Substitutions in a minibinder against a Pseudosulfitobacter acyl-CoA transferase

The target was an acyl-CoA transferase from Pseudosulfitobacter.

Target sequence: MQVDLVIARLKANVPALQDRVRGAGDFAALLRSGSEPQAPTFAHVLYAGIVGVGRPALATGAYRQETATGINIMLTIRTSGADGQKALDDVEELEKAILAALCGWAPSEETGVFQFVRSGMVQFQKGVMRWQIDLTITDQLRISQ

Starting binder sequence: SSSLYEDSEETIEDLKDIFSKGSSDEQFSSIKEKYGDYLGDELLSFTEENLETTPVPILNILEEVFKQN

Computed backbone of the complex, before any changes:
């Protein structure tokens, strides 16, 4: 699954995150417990849907269509500063490293590469900033007819 | 009732149904009414803030809550 491959890639290629890269289950548990993270930064990798891209190709016995799978990387950044400027500086460095690890990377021979879509702050309260990075990866939907 | 949350497969299908129709405000209202006590305030607040712009990640997070039962 693309999420698991991204988690492994970030753990291997973004030293600042080390093993603080988790999935949706860990993020859900974090939010549901109401506990704030003790580490300064965590990353959670979430599935963000799939869309068809362009016209499908129809051949005898096959349906083929390019798809784009969305991946959302949620950064949770704890800051001691009231104005959040330190958290924004930390995000800038971390985002550069994350994009360097993922953009242009193909996790298998059968996929395209990850592409940057957008990023931005989605929440800031009680000294915790959440920053979202959206990427897509192209793939092929193939159905035998 | 607490029995509503013990059938994770049924709950996940209900969540998918909620997300398949209505406005984000209507979807949030349904989620809060049916599951709010179980989800807790922080997860509800995160859901409310992000449901309109990123519905699929939100659904994924909520599904994981009930898969962990």
């Amino acid at each position: 699954m693309q999420v698991d491959l991204v988690i492994a890639r970030l753990k291997a290629n973004v030293p600042a995150l080390q093993d603080r890269v988790r999935g949706a289950g860990d993020f859900a548990a974090l939010l549901r417990s109401g506990s704030e993270p003790q580490a300064p930064t965590f990353a959670h990798v979430l599935y963000a849907g799939i869309v068809g891209v362009g016209r499908p190709a129809l051949a005898t016995g096959a349906y083929r269509q390019e798809t784009a799978t969305g991946i959302n990387i949620m950064l949770t950044i704890r800051t001691s500063g009231a104005d959040g400027q330190k958290a924004l500086d930390d995000v800038e460095e971390l985002e550069k490293a994350i994009l360097a690890a993922l953009c242009g990377w193909a996790p298998s021979e059968e996929t395209g590469v990850f592409q940057f879509v957008r990023s931005g702050m989605v929440q800031f309260q009680k000294g915790v900033m959440r920053w979202q990075i959206d990427l897509t990866i192209t793939d092929q939907l193939r159905i035998s007819q | 009732s607490s029995s509503l949350y013990e059938d994770s497969e049924e709950t996940i299908e209900d969540l998918k149904d909620i997300f398949s129709k209505g406005s984000s405000d209507e979807q949030f209202s349904s989620i809060k009414e049916k599951y709010g006590d179980y989800l807790g305030d922080e997860l509800l607040s995160f859901t409310e803030e992000n449901l309109e712009t990123t519905p699929v990640p939100i659904l994924n997070i909520l599904e994981e809550v009930f898969k962990q039962n």

All structures and outcomes here were predicted by a model rather than measured, and real binding may differ.

The first round introduced L4E into the starting design and was predicted to be neutral. Position 4 lay in a loop near the binder's amino terminus, where neither leucine nor glutamate kept up any contact with the target. The starting design remained the running best.

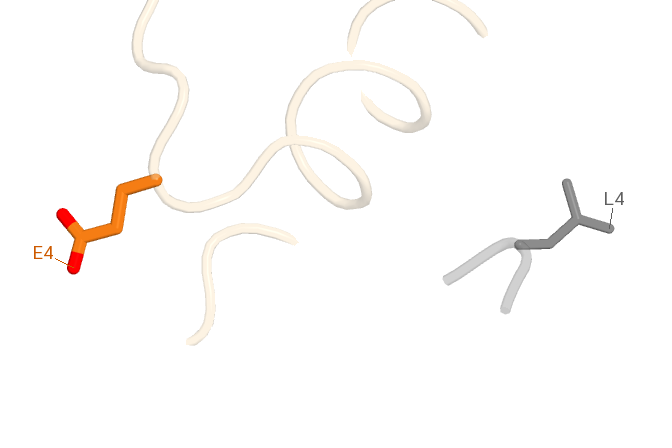
L4E, with the old binder laid onto the new pose, the old side chain gray and the new one orange; target residues, blue in the close-ups, are too distant to appear here. These views use one predicted model apiece and draw its polar contacts as dashes; a bond that most other predictions lack is treated as absent in the text.

Round 2, L43I, left the modelled interaction about as strong as before and was not kept. From the binder's third helix, Leu43 rested against target Leu31 and Arg32, and isoleucine reached the same partners. Moving the branch point of an equally sized hydrophobic side chain apparently mattered little.

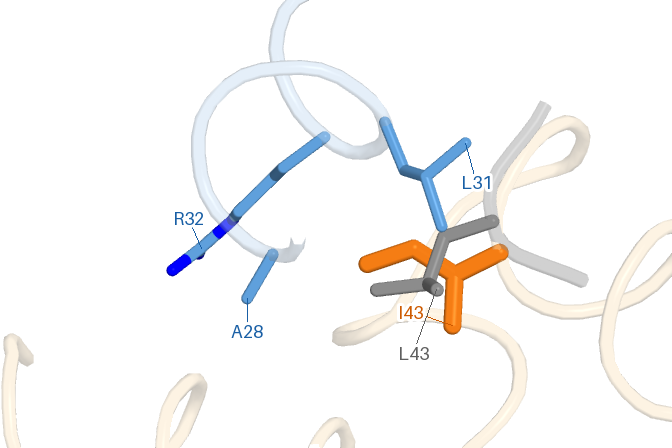
L43I beside target Ala28, Leu31 and Arg32.

With E42V in round 3, the modelled interface deteriorated. Binder Glu42, also on the third helix, had formed a salt bridge with target Arg130, whereas the valine variant could not be placed reliably on the target. A short, uncharged side chain cannot pair with arginine in that way, which probably accounted for the loss. Glutamate stayed.

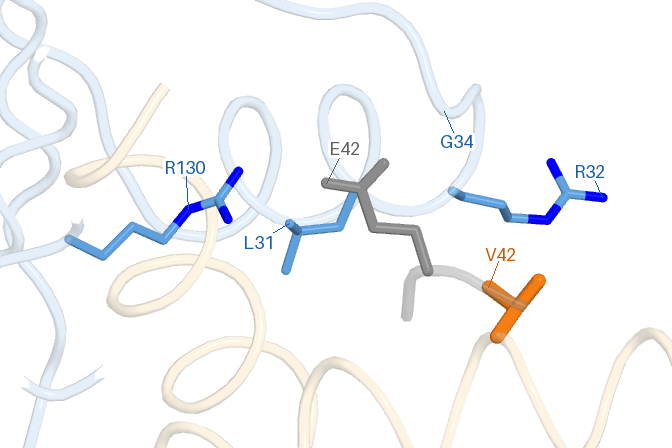
E42V laid onto the earlier design's pose, with target Leu31, Arg32, Gly34 and Arg130.

Round 4 tried Y38F, and predicted affinity was essentially unchanged. Tyr38, on the binder's second helix, lay against target Arg32 and hydrogen-bonded to it through the binder backbone. Phenylalanine preserved both interactions, suggesting that the tyrosine hydroxyl was dispensable. The substitution was not carried forward.

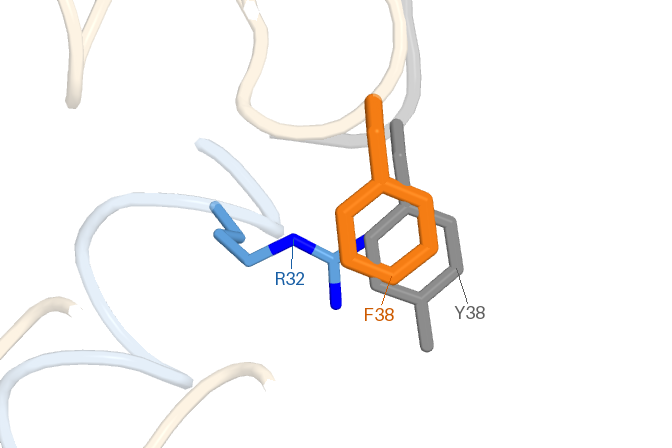
Y38F next to target Arg32.

Round 5 combined E42L with E64R, and the modelled interaction got weaker. The first substitution removed the acid that paired with target Arg130. The second reversed the charge of a fourth-helix residue that had sat against target Ala24 and Gly25. No trustworthy arrangement of the complex emerged, and the blame could not be divided, although losing Glu42 had already been costly in round 3. The pair was discarded.

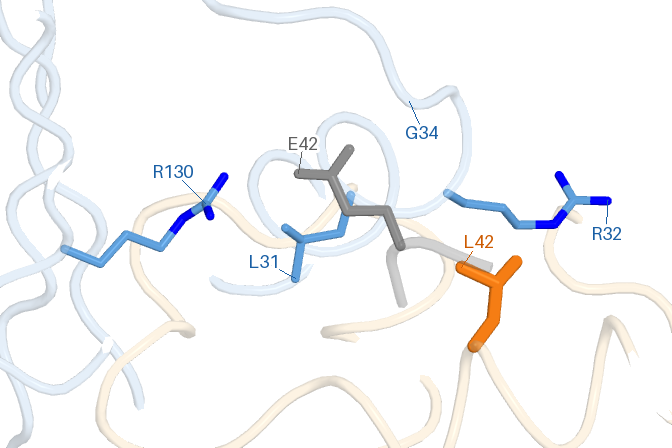
E42L laid onto the earlier design's pose, near target Leu31, Arg32, Gly34 and Arg130.

Round 6 tried L43F, and the modelled interface improved greatly. Phenylalanine kept the leucine's contacts with target Leu31 and Arg32 and extended to Ala28, a turn away on the same target helix. Alanine's small side chain leaves room on a helix surface, and the broad ring plausibly covered it as neither leucine nor isoleucine could. Nearby, binder Ser45 gained a hydrogen bond to target Gln123. This variant became the running best.

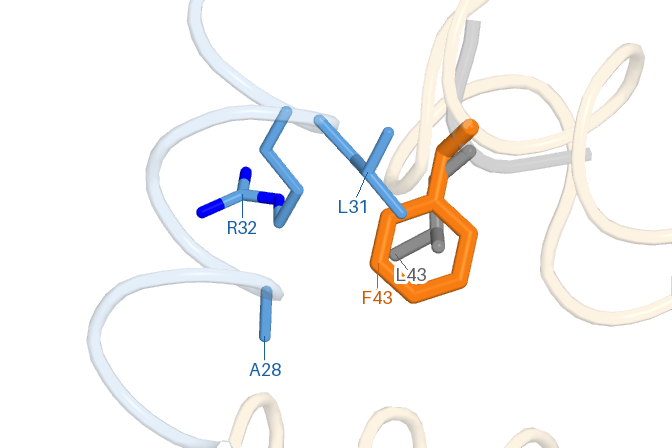
L43F beside target Ala28, Leu31 and Arg32.

F43W followed in round 7, and predicted affinity was much lower. Where phenylalanine had fitted against target Ala28, Leu31 and Arg32, tryptophan left the binder's position uncertain. The larger indole may have exceeded the available space, though there were no dependable contacts to confirm that. The binder kept Phe43.

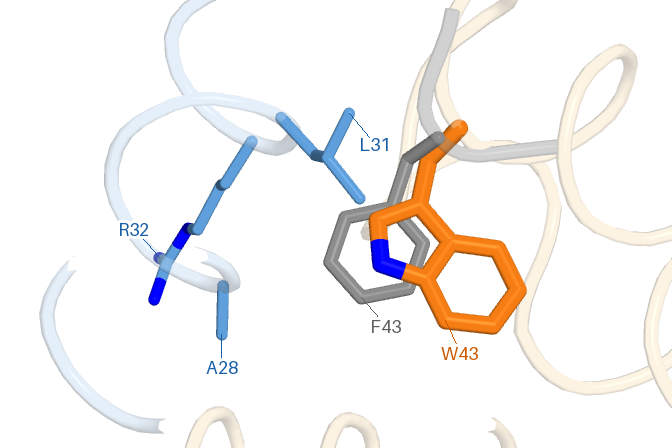
F43W with target Ala28, Leu31 and Arg32.

In round 8, E42N and E49H together were predicted to be strongly deleterious. In the running best, binder Glu42 touched target Gly34, hydrogen-bonded to the backbone and side chain of Ser35, and paired with Arg130. Asparagine still met Gly34 and found the backbone of target Leu31, but gave up Ser35 and the salt bridge. Binder position 49 only grazed target Val122 and Gln123 with either residue. Elsewhere, binder Ser45 and Phe46 lost hold of target Gln123, while binder Pro57 picked up target Asn72. The contacts pointed toward E42N as the likelier cause without isolating it, and neither substitution was kept.

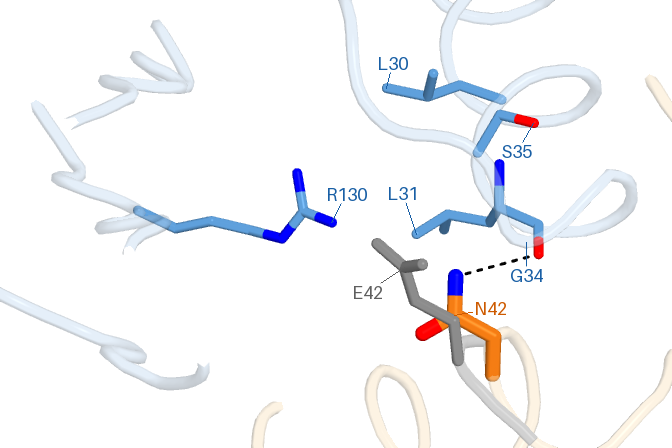
E42N among target Leu30, Leu31, Gly34, Ser35 and Arg130.

Round 9 paired F46L with T54H, and the modelled interaction got much weaker. Binder Phe46, on the third helix, had spanned Phe27 and Leu31 on the target's helix and Met74, Gln123 and Arg130 on its strands. Thr54, in a binder loop, had merely brushed target Asn72 and Gln132. The variant had no reliable placement. Losing so well connected a ring seemed the more probable reason, but the histidine could have contributed, and both were dropped.

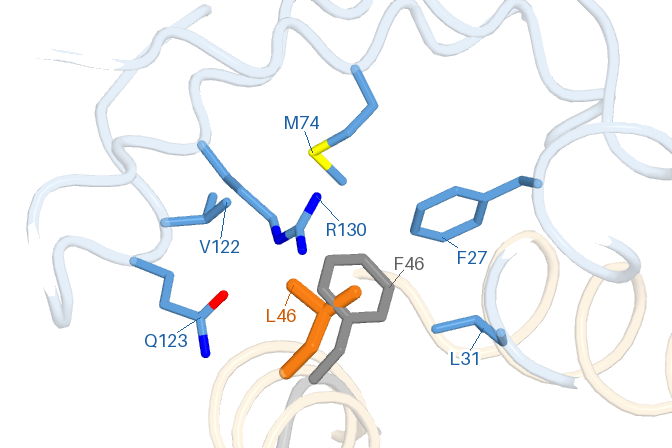
F46L surrounded by target Phe27, Leu31, Met74, Val122, Gln123 and Arg130.

With P57V in round 10, predicted affinity was higher. Pro57, early in the binder's fourth helix, had lain against Leu46 and Ala48 on a target strand. Valine held those contacts and added target Asn72, while binder Glu49 formed a hydrogen bond to target Gln123. The branched side chain may have followed the strand surface better than the proline ring did. P57V joined L43F in the running best.

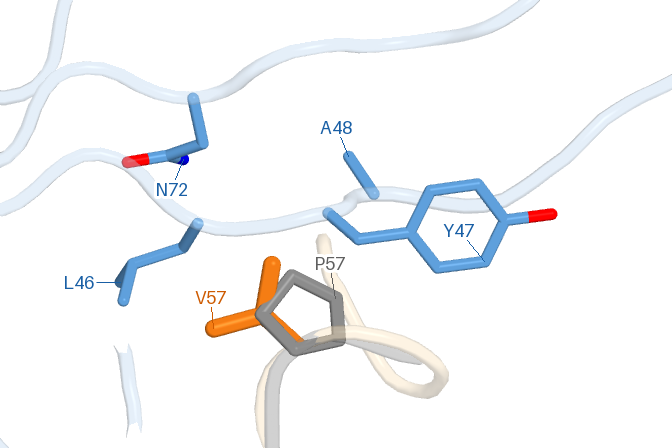
P57V against target Leu46, Tyr47, Ala48 and Asn72.

S29K, in round 11, was predicted to be neutral. This position on the binder's second helix had no lasting contact with the target as serine or as lysine, so the added charge apparently found no partner. The running best did not change.

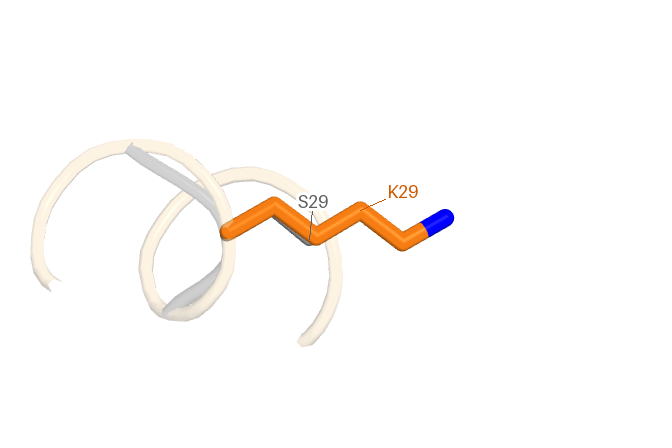
S29K, with no target residue near enough to be drawn.

Round 12 brought F43A and V56F, and the modelled interface deteriorated sharply. Binder Ala43 reached only target Leu31, leaving Ala28 and Arg32. On the fourth helix, binder Val56 had covered target Tyr47, Ala48 and Gly49, and phenylalanine lost Tyr47 despite its greater size. Binder Ile61 and Val65 now touched target Ala28, but the Glu42 salt bridge to target Arg130 and the Ser45 hydrogen bond to target Gln123 disappeared. Removing the ring at 43 was a plausible cause, although the separate effect of V56F remained unknown. Neither was retained.

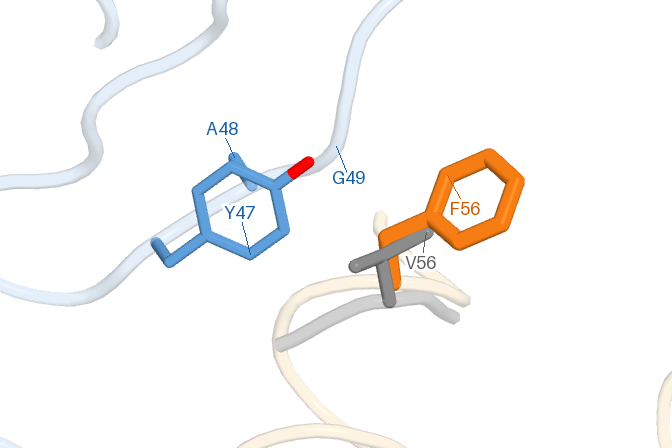
V56F over target Tyr47, Ala48 and Gly49.

After E64D in round 13, predicted affinity was far lower. Binder Glu64 had rested against target Ala24 and Gly25, and aspartate did likewise, even adding a hydrogen bond to the Gly25 backbone. The contacts did not explain why shortening the side chain by one methylene, with its charge intact, cost so much. Glutamate stayed in place.

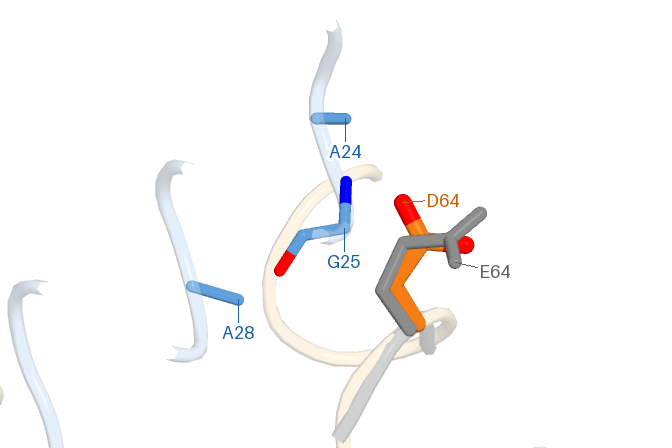
E64D near target Ala24, Gly25 and Ala28.

Round 14 tested V65G, and the modelled interaction held roughly steady. Binder Val65, on the fourth helix, had leaned on target Arg32, whereas glycine only skimmed Gly25 and Ala28. Binder Glu64 lost target Gly25, but binder Ile61 gained target Ala28 and binder Glu42 gained hydrogen bonds to target Ser35. These shifts may have offset one another. The running best kept its valine.

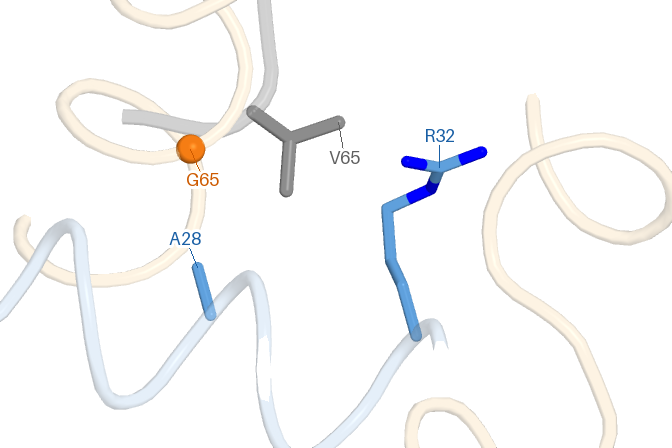
V65G with target Ala28 and Arg32.

Round 15 combined T54Q with N60Q, and the modelled interaction got stronger. In the binder loop, Gln54 hydrogen-bonded to target Asn72 and Gln132, which threonine had scarcely reached. On the fourth helix, Asn60 had only grazed target Tyr47, while Gln60 settled against target Ala24 and Tyr47 and bonded to the Tyr47 backbone. Extra reach plausibly helped at either site, but neither substitution was tested alone.

Other contacts shifted too. Binder Glu42 gained hydrogen bonds to target Ser35, and the backbones of binder Phe43 and target Leu31 bonded to each other. Binder Glu49 lost its bond to target Gln123, and binder Val57 let go of target Leu46 and Asn72, so the contacts added in round 10 seemed not to be essential. Both glutamines entered the running best.

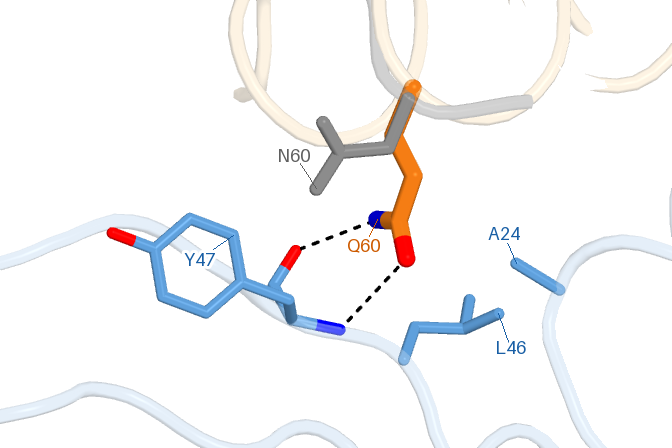
N60Q beside target Ala24, Leu46 and Tyr47.

In round 16, L39Y was predicted to be deleterious. Leu39, on the binder's second helix, had made glancing contact with target Leu31 and Arg32, and tyrosine brushed only Arg32. Binder Glu42 lost its hydrogen bonds to target Ser35, and binder Phe43 its backbone bond to target Leu31. New contacts from Glu42 to Leu31 and from binder Glu49 to target Gln123 apparently did not compensate. The bulkier ring may have nudged the neighbouring third helix, and the substitution was set aside.

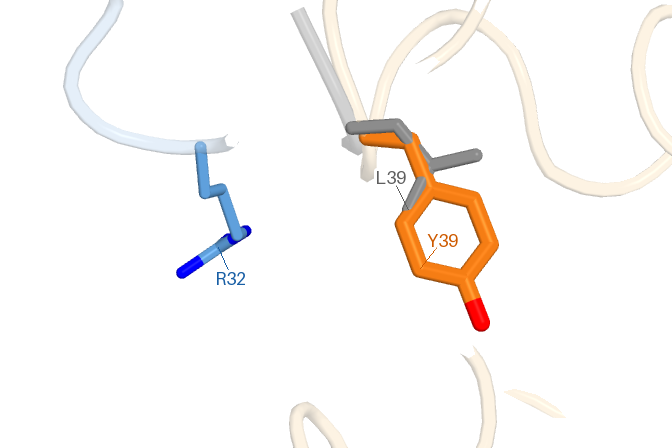
L39Y next to target Arg32.

With F43L and F46K in round 17, the modelled interface deteriorated severely. Binder Phe43 had covered target Ala28, Leu31 and Arg32, and binder Phe46 the adjoining patch around target Phe27 and Met74. Without these rings, the binder could not be positioned with any certainty. F43L undid the substitution from round 6, and lysine at 46 would presumably have brought a positive charge into hydrophobic surroundings beside target Arg130. Their shares could not be separated, and the running best stood.

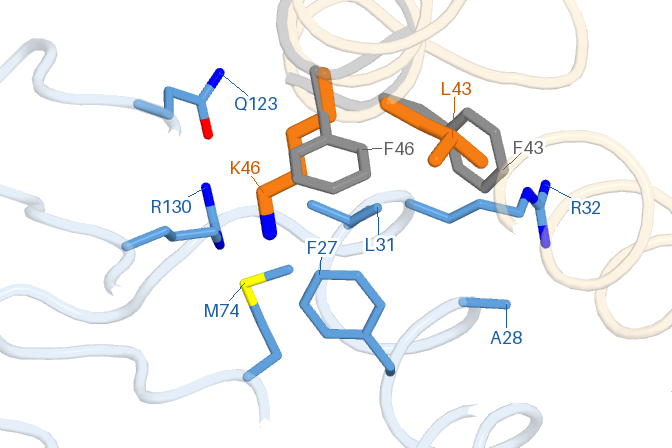
F43L and F46K laid onto the earlier design's pose, with target Phe27, Ala28, Leu31, Arg32, Met74, Gln123 and Arg130.

The best design overall was the one from round 15, carrying L43F, T54Q, P57V and N60Q. Its interface was modelled with confidence, and its predicted affinity was much higher than that of the starting design.

Final binder sequence: SSSLYEDSEETIEDLKDIFSKGSSDEQFSSIKEKYGDYLGDEFLSFTEENLETQPVVILQILEEVFKQN

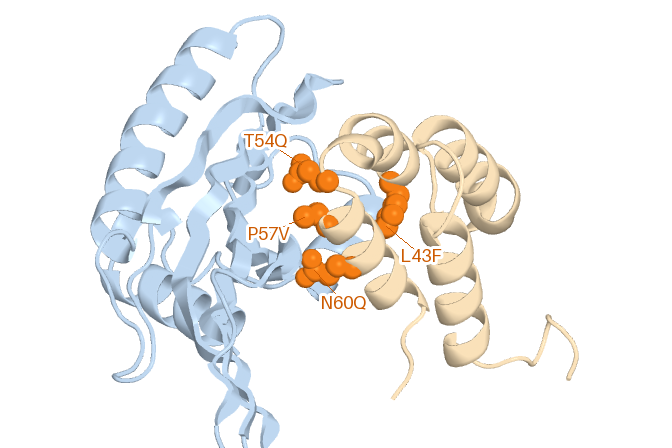
The whole final complex, with the target pale blue, the binder pale orange and the side chains that differ from the start as orange spheres.

Against this target, the predictions favored phenylalanines at binder positions 43 and 46, the first lying along target Ala28, Leu31 and Arg32 and the second bridging the target's helix and strands. The evidence was clearest at 43, where leucine and isoleucine seemed too small and tryptophan too large. The case for Phe46 rested on its contacts and on paired substitutions. Beside these rings, the predictions favored glutamate at 42, able to reach target Arg130 and Ser35. Binder Tyr38, for which phenylalanine served equally well, lay against target Arg32, and binder Ser45 hydrogen-bonded to target Gln123 and Gln125.

Along the target's strands, the favored design had compact valines at binder positions 56 and 57 over target Ala48. They were flanked by glutamines at 54 and 60, supported as a pair, whose amides reached target Asn72, Gln132 and the Tyr47 backbone. Binder Ile61 met target Phe27 but was never varied, and position 64 strongly preferred glutamate to aspartate beside target Ala24 and Gly25. Binder positions 4, 29 and 65 tolerated the substitutions tried. The predictions argued against removing the acid at 42, shortening it at 64, putting tyrosine at 39, or giving up either central phenylalanine.